Q: A tryptophan sits next to the last residue of the target, a pyrrolo-quinoline quinone repeat domain-containing protein from a Planctomycetaceae bacterium. How does this minibinder meet it?

Target: MNILTPTIIGDRIFTSCYGGGALMYEVTKGAAGLEVKEIWKNKTEAYMSSPVVVDGRIYLHLRNQRFCCLDPTNGESLWRTTPFGKYWSMAVNGKRVLALDEAGDLILFEADPAEYKEIDKVHVTDATAWAHIAVADGQVFVRALDSLIVYGWK

Starting binder: QNHDLKKLAKIRYNPKDGSVSTTISPNAPGLLVTARYISPDRLLAKIIYPDGRTQYVVLEIKNDELEILSIDDEDPEDQ

This is the structural model for those sequences.
């Protein structure tokens, strides 16, 4: 059984994992403890990346390497892209999302439920490894193997 | 199309000899970056921006790779 990393969206919890699909739960607190109710489920499979939530919508890199936006009310894909690399890590600032793709591309996009809205893309490394990003004070810090690379946002 | 992502600097750890290097992008005039050991497995990077703003990044060396431990506006060695 895969270990799921839950994503909190208001009083709901979204989960998705390799081999297990996607589920949305509503959590309420009663006198006897937490009550959990399944809102929907489907076969959408995340892989290794945590989803990003912007304005209540779920943005997710999938097992089939596509990126998608899910409707939080029913779990349906509002759009999905052609495939990217195998692993992503993501950070969000407002409506802007930054993804580091396993292929070494840093991709900036606007979170928009109507379409995949890529703003910029730069190749930062040829190393194939799980890299991480951190955002602080308008700068992006990308660790990739033995390097830390600093980018500014305009 | 406007390019919103601009490379500013790079800090590299060489696992063969333990040396640490910094480079500043030609697109980032006035930026200063230093990096030094603060313990056998940790580096402190100091980034000074042209407007005088400063960031401090603590990095851990783990399995010959870097990990970000913290990013702060204050020197972690100033107690």

A: Every structure and binding verdict here is computed, not measured. The binder's Leu5 nestles against that tryptophan, Trp153, while its first strand pairs with the target's backbone from Asp146 to Gly152. Its later strands cover the target's Phe141. The binder ends at residue 79, so higher numbers always belong to the target.

Q: Does K10F+Q55M hold the target more firmly than the starting design, our first incumbent?

A: No, less firmly, by prediction. Phe10 rests on Ile149 as lysine does. Met55 touches Asp137 but gives up glutamine's packing on Phe141 and its hydrogen bond to the Ala136 backbone, a plausible cost.

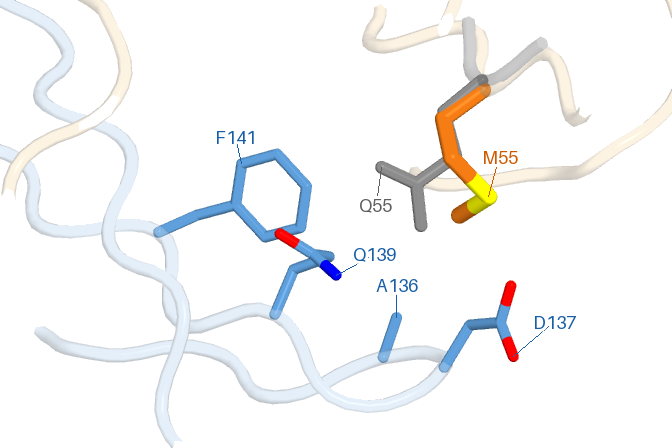
Q55M beside the target's Ala136, Asp137, Gln139 and Phe141, with the old side chain gray, the new one orange and target residues blue. In every panel, a dashed line is a polar contact in that particular model; only those that persist from model to model count as bonds in the text.

Q: What is the expected affinity change for L5K+D64Y?

A: A large decrease, with no reliable pose. Leu5 fills a greasy pocket lined by Leu98, Leu106, Leu108, Val122 and Trp153, where a charge is probably unwelcome. Asp64 only grazes Asp146, making it the lesser suspect.

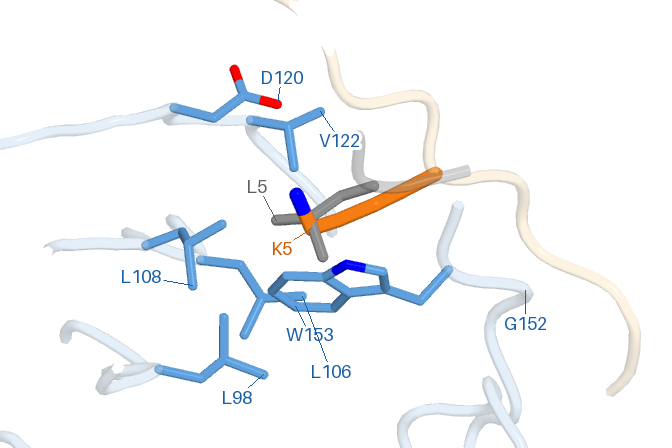
L5K among the target's Leu98, Leu106, Leu108, Val122 and Trp153.

Q: If the incumbent acquires K10Y+L66F, which way does predicted binding move?

A: Downward, most likely, and the pose becomes uncertain. Leu66, on the sixth strand, bonds through its backbone to Arg143 and Leu145 and lies against Asp146 and Ser147. A ring might crowd that spot, though tyrosine replacing Lys10 over Ile149 could also contribute.

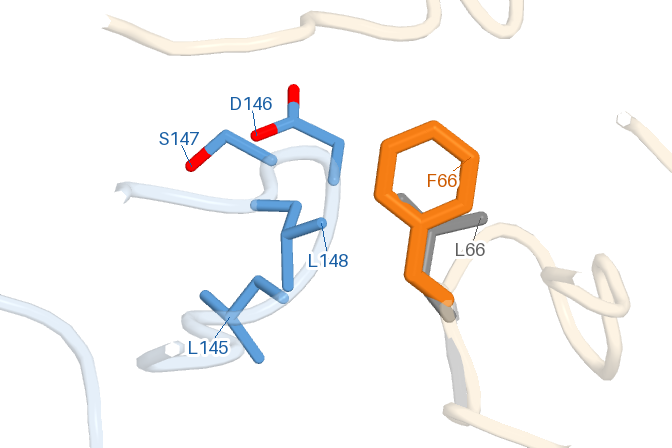
L66F near the target's Leu145, Asp146, Ser147 and Leu148.

Q: Is the target held more firmly with A9M+Y13H+R53L?

A: No, far less firmly in the prediction, which settles on no clear pose. Ala9 and Tyr13 pair with Val150 and Asp146 through backbone atoms that the replacements also have. Leucine cannot make Arg53's hydrogen bond to Gln139, but these contacts hardly explain so large a loss.

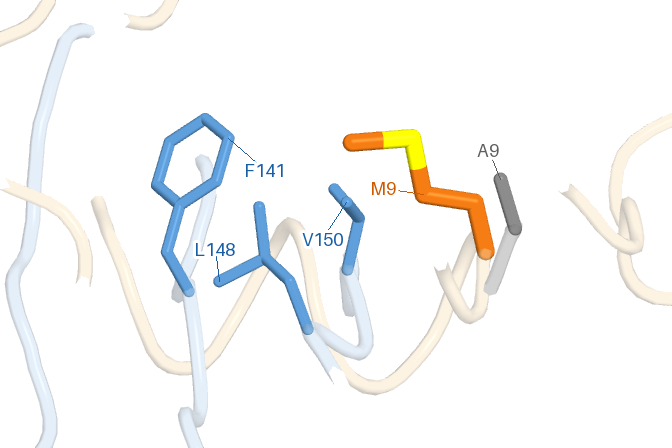
A9M overlaid on the earlier pose, near the target's Phe141, Leu148 and Val150.

Q: What affinity change is expected from N2K+A9F+E67L?

A: A steep decrease, without a trustworthy pose. Asn2 has no lasting contact, phenylalanine adds bulk beside Val150, and leucine cannot form Glu67's salt bridge to Arg143. Their effects cannot be separated.

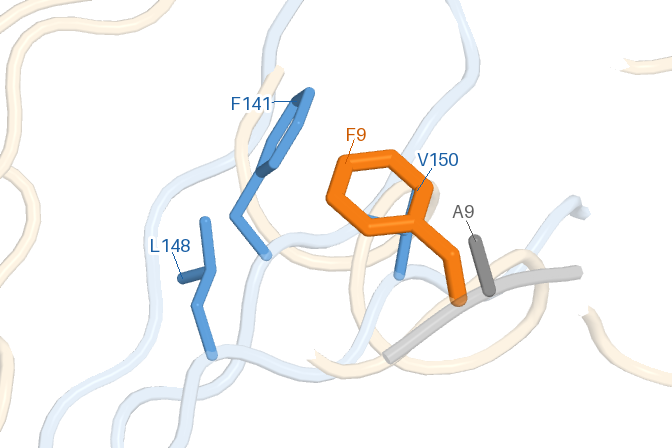
A9F overlaid on the earlier pose, near the target's Phe141, Leu148 and Val150.

Q: Suppose the incumbent takes I11P+I47R+E65D. Where does predicted binding go?

A: Sharply downward, leaving no dependable pose. Ile11 pairs with and packs against Leu148, and proline, lacking a backbone NH, probably disrupts that pairing. Arginine also puts a charge where Ile47 meets Phe141, and aspartate shortens Glu65's reach toward Arg143.

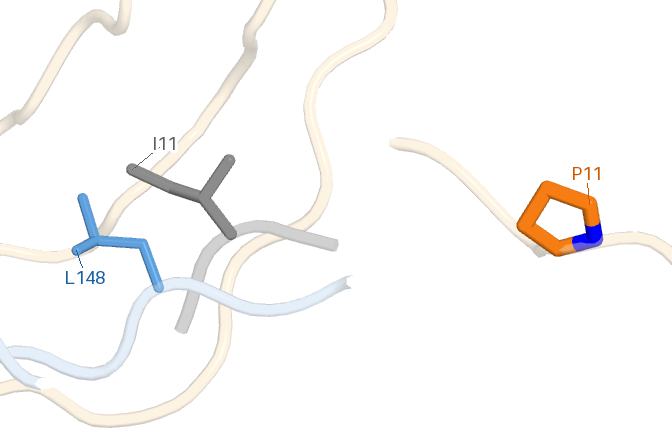
I11P overlaid on the earlier pose, beside the target's Leu148.

Q: Does N2Y+K10L give a firmer hold?

A: No, a much weaker one is predicted, with the pose unresolved. Asn2 has no steady partner, and leucine looks compatible with Ile149, which Lys10 touches. The contacts leave this unexplained.

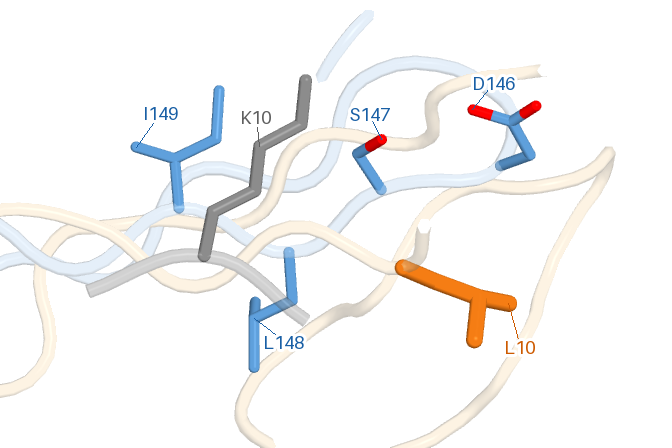
K10L overlaid on the earlier pose, along the target's Asp146 to Ile149.

Q: What is the expected affinity change for N2E+L5K?

A: A large decrease, again with no credible pose. Lysine in Leu5's pocket now accompanies the same collapse with different partner mutations, strengthening the inference that burying its charge is costly.

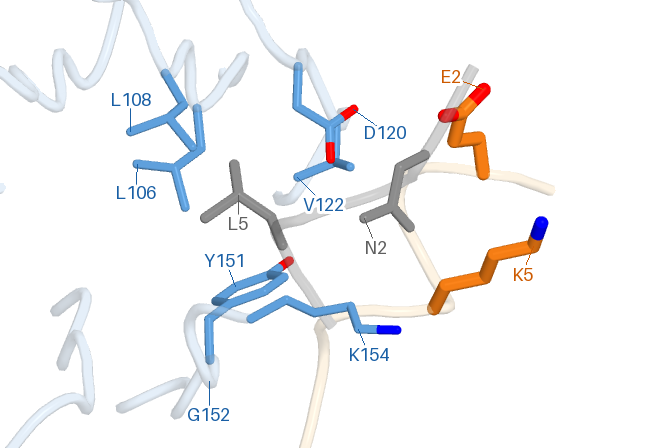
L5K and N2E overlaid on the earlier pose, near the target's Leu106, Leu108, Asp120, Val122 and Lys154.

Q: With L5D+L8F, which direction does modelled binding take?

A: Far downward, and no pose is convincing. Aspartate would bring a negative charge into the greasy pocket, near Asp120. Phenylalanine may also disturb Leu8's fit against Val150, Tyr151 and Gly152.

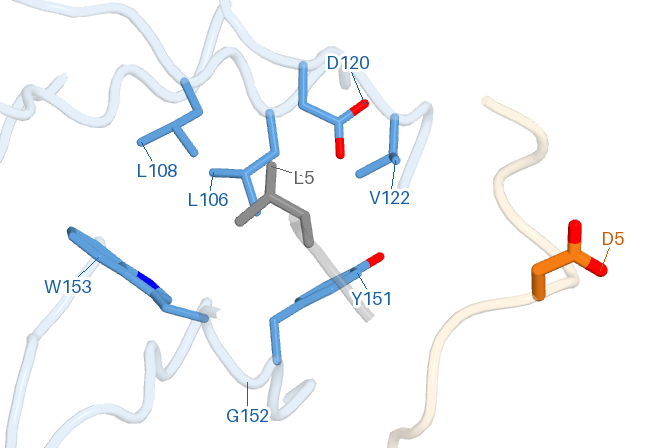
L5D overlaid on the earlier pose, among the target's Leu106, Leu108, Asp120, Val122 and Trp153.

Q: Does K7R+K10E bind more firmly than the incumbent?

A: Yes, more firmly by prediction, and it becomes the incumbent. Both positions lie on the first strand. Arg7 keeps lysine's packing on Ile149 and Tyr151, while Glu10 keeps Ile149 and adds Ser147. The wider contact may help, as may opposite charges replacing two nearby lysines, but neither mutation earns the credit alone.

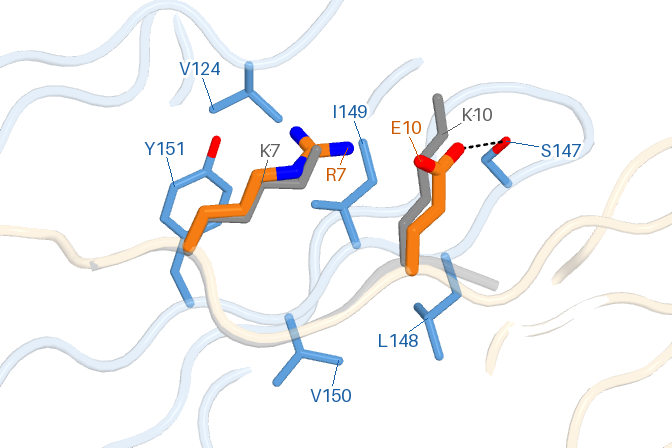
K7R and K10E with the target's Val124, Ser147, Ile149 and Tyr151.

Q: What affinity change is expected for I11L+E65D+I71V?

A: A decrease. Leu11 keeps the backbone bond to Leu148 but loses the packing, and Asp65 loses the salt bridge to Arg143. Val71 still covers Ala136 and Phe141. New contacts from Val57 to Leu148 and Ile68 to Ala134 apparently fail to compensate.

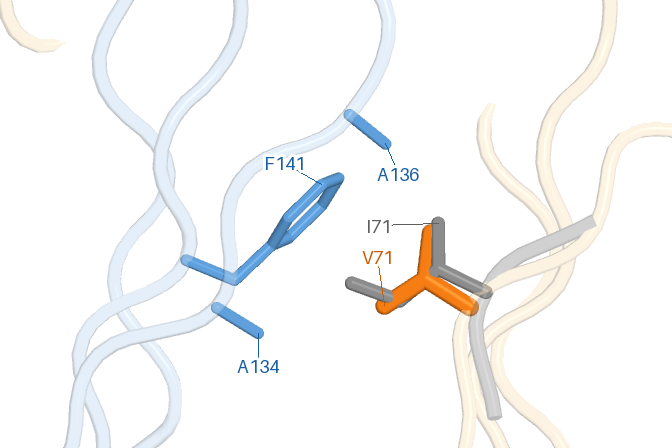
I71V beside the target's Ala134, Ala136 and Phe141.

Q: If the incumbent gains E10R+R12Y, which way does predicted binding move?

A: Downward, although contacts grow. Arg10 adds a hydrogen bond to Ser147, and Tyr12 leans on Asp146, which Arg12 only brushes in this incumbent. Restoring a positive charge near Arg7 might hurt, but the contacts do not show why.

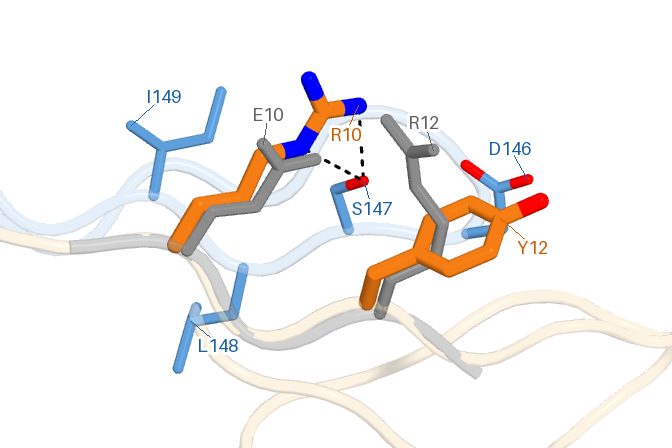
E10R and R12Y along the target's Asp146 to Ile149.

Q: Does P15K+R53N tighten the hold?

A: No, the predicted hold is just as firm, so the incumbent stays. Pro15, in a loop, loses only a faint touch on Asp146. Position 53 loses its hydrogen bond to Gln139 while Arg12 gains one to Ser147, suggesting that Arg53's bond is replaceable.

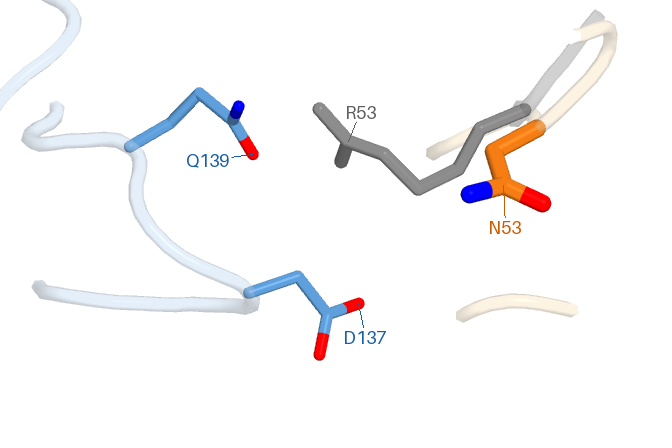
R53N near the target's Asp137 and Gln139.

Q: What is the expected affinity change for D4V+A9Y+Q55N?

A: An increase, making this mutant the incumbent. Asp4, in the opening loop, sits close to the like-charged Asp120. Valine removes that repulsion, packs against Leu108 and Trp153, and bonds to Asp120 through its backbone. That is the likeliest source of the gain, though it is not isolated. Tyr9 keeps alanine's contacts with Val150, so bulk alone cannot explain the Met9 and Phe9 mutants. Asn55 retains a hydrogen bond to Gln139 but lets go of Ala136 and Phe141.

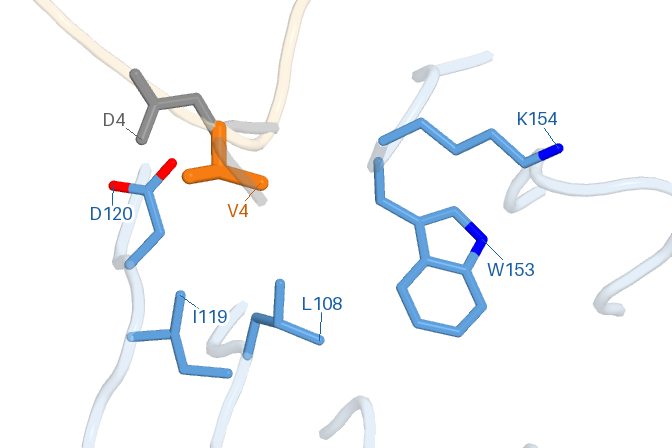
D4V beside the target's Leu108, Asp120 and Trp153.

Q: Were R7M+Y49F+E67L added, where would predicted binding go?

A: Probably nowhere, so nothing carries forward. Met7 still packs on Ile149 and Tyr151, without the hydrogen bonds Arg7 now makes to Tyr151 and the Val124 backbone. Phe49 loses its hydroxyl's bond to Gln139, and position 67 scarcely reaches Arg143 either way. New hydrogen bonds from Tyr9 to Gln139 and Asn55 to Asp137 may offset the losses.

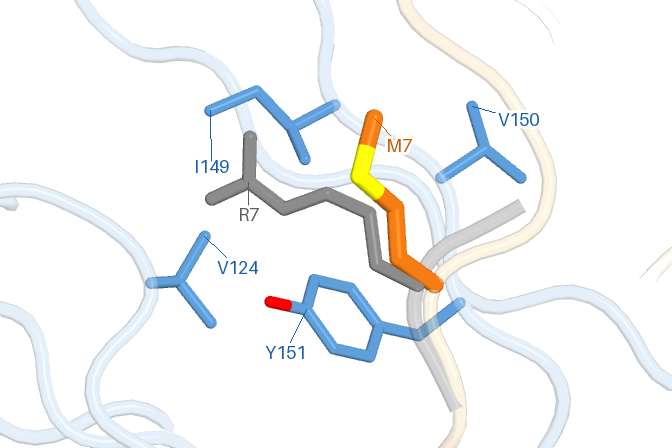
R7M with the target's Val124, Ile149 and Tyr151.

Q: Does V4I+R12Q bind more firmly?

A: No, about equally in the prediction, and the incumbent remains. Ile4 keeps the backbone bond to Asp120 but not the packing on Leu108 and Trp153. Gln12 gives up the salt bridge this incumbent makes to Asp146. Perhaps shedding the charge at position 4 matters more than the exact packing.

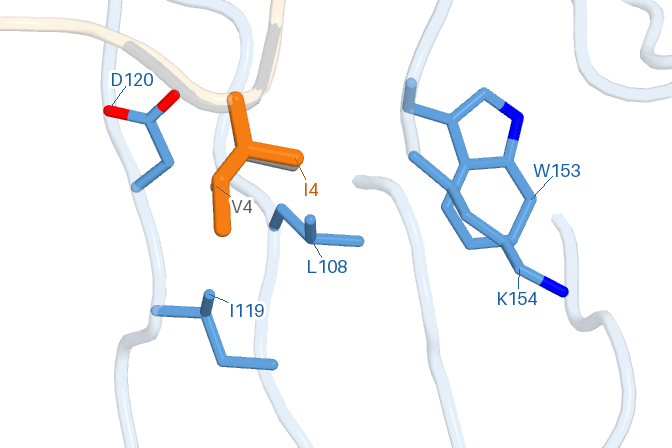
V4I near the target's Leu108, Asp120 and Trp153.

Q: What affinity change is expected for R12K+E65D?

A: None to speak of, leaving the incumbent in place. Lys12 touches Asp146 without a salt bridge, and Asp65 rests on Leu145 as glutamate does, though Leu66 loses its backbone bond there. This edge of the site seems forgiving.

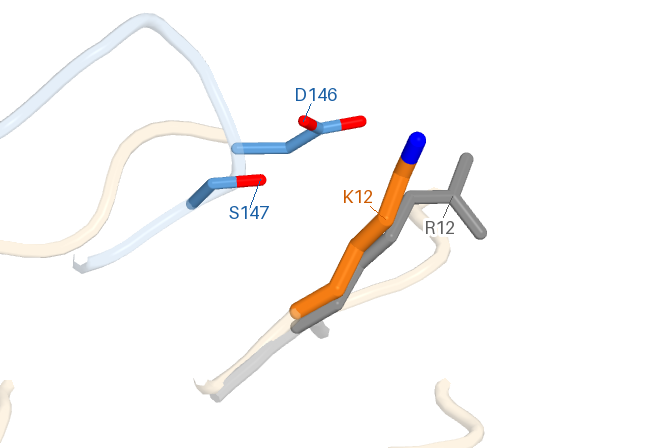
R12K beside the target's Asp146 and Ser147.

Q: If the incumbent acquires R7Q+I71T, which way does modelled binding move?

A: Downward, most likely. Gln7 keeps its packing but loses Arg7's hydrogen bonds, much as Met7 does in a mutant that holds level. Suspicion therefore leans toward the smaller, polar Thr71, which keeps Phe141 but loses Ala136. Tyr49 and Ile68 also lose packing, on Gln139 and Arg143 respectively.

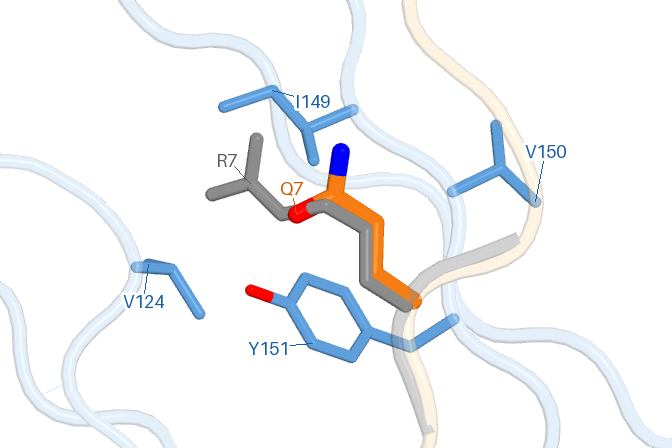
R7Q with the target's Val124, Ile149 and Tyr151.

Q: Is the target held more firmly with L5M+Y9P+I11M?

A: No, far less firmly by prediction, with no well-defined pose. Proline probably breaks position 9's backbone pairing with Val150. The flexible methionines may also fit worse than Leu5 in its pocket and Ile11 against Leu148.

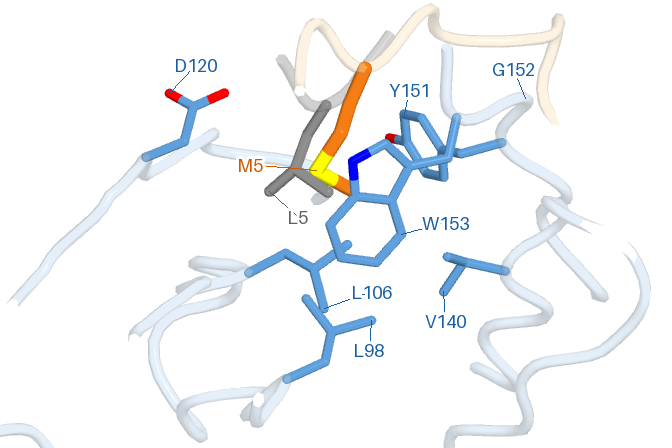
L5M among the target's Leu98, Leu106, Asp120 and Trp153.

Q: Which design comes out best overall?

A: The one carrying D4V+K7R+A9Y+K10E+Q55N. It is predicted to bind far better than the start, with a confidently modelled interface.

Final binder: QNHVLKRLYEIRYNPKDGSVSTTISPNAPGLLVTARYISPDRLLAKIIYPDGRTNYVVLEIKNDELEILSIDDEDPEDQ

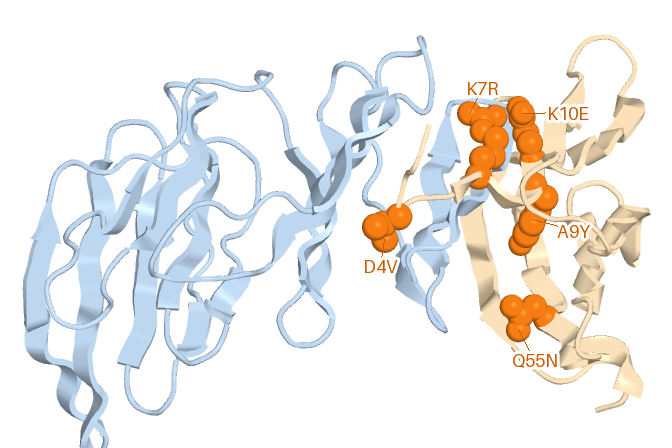
The final complex, with the target pale blue, the binder pale orange and side chains that differ from the start as orange spheres.

Q: What does this target want from a binder?

A: The predictions favor leucine at position 5, in the pocket by Trp153, and an uncharged, hydrophobic residue at 4, beside Asp120. They favor an unbroken first strand paired with Asp146 through Gly152, with Ile11 against Leu148, a long side chain such as arginine at 7 over Ile149 and Tyr151, and glutamate at 10 by Ser147. Across the sheet, the preferred design keeps Leu66 by Asp146, Ile68 and Ile71 on Phe141, and a polar Asn55 by Gln139.

Positions 12, 49 and 53 look more tolerant. The predictions argue against charge at 5, proline in the paired strand, hydrophobic replacements at 10 and, more tentatively, a polar residue at 71. Every mutation comes with others, so each of these preferences remains an inference.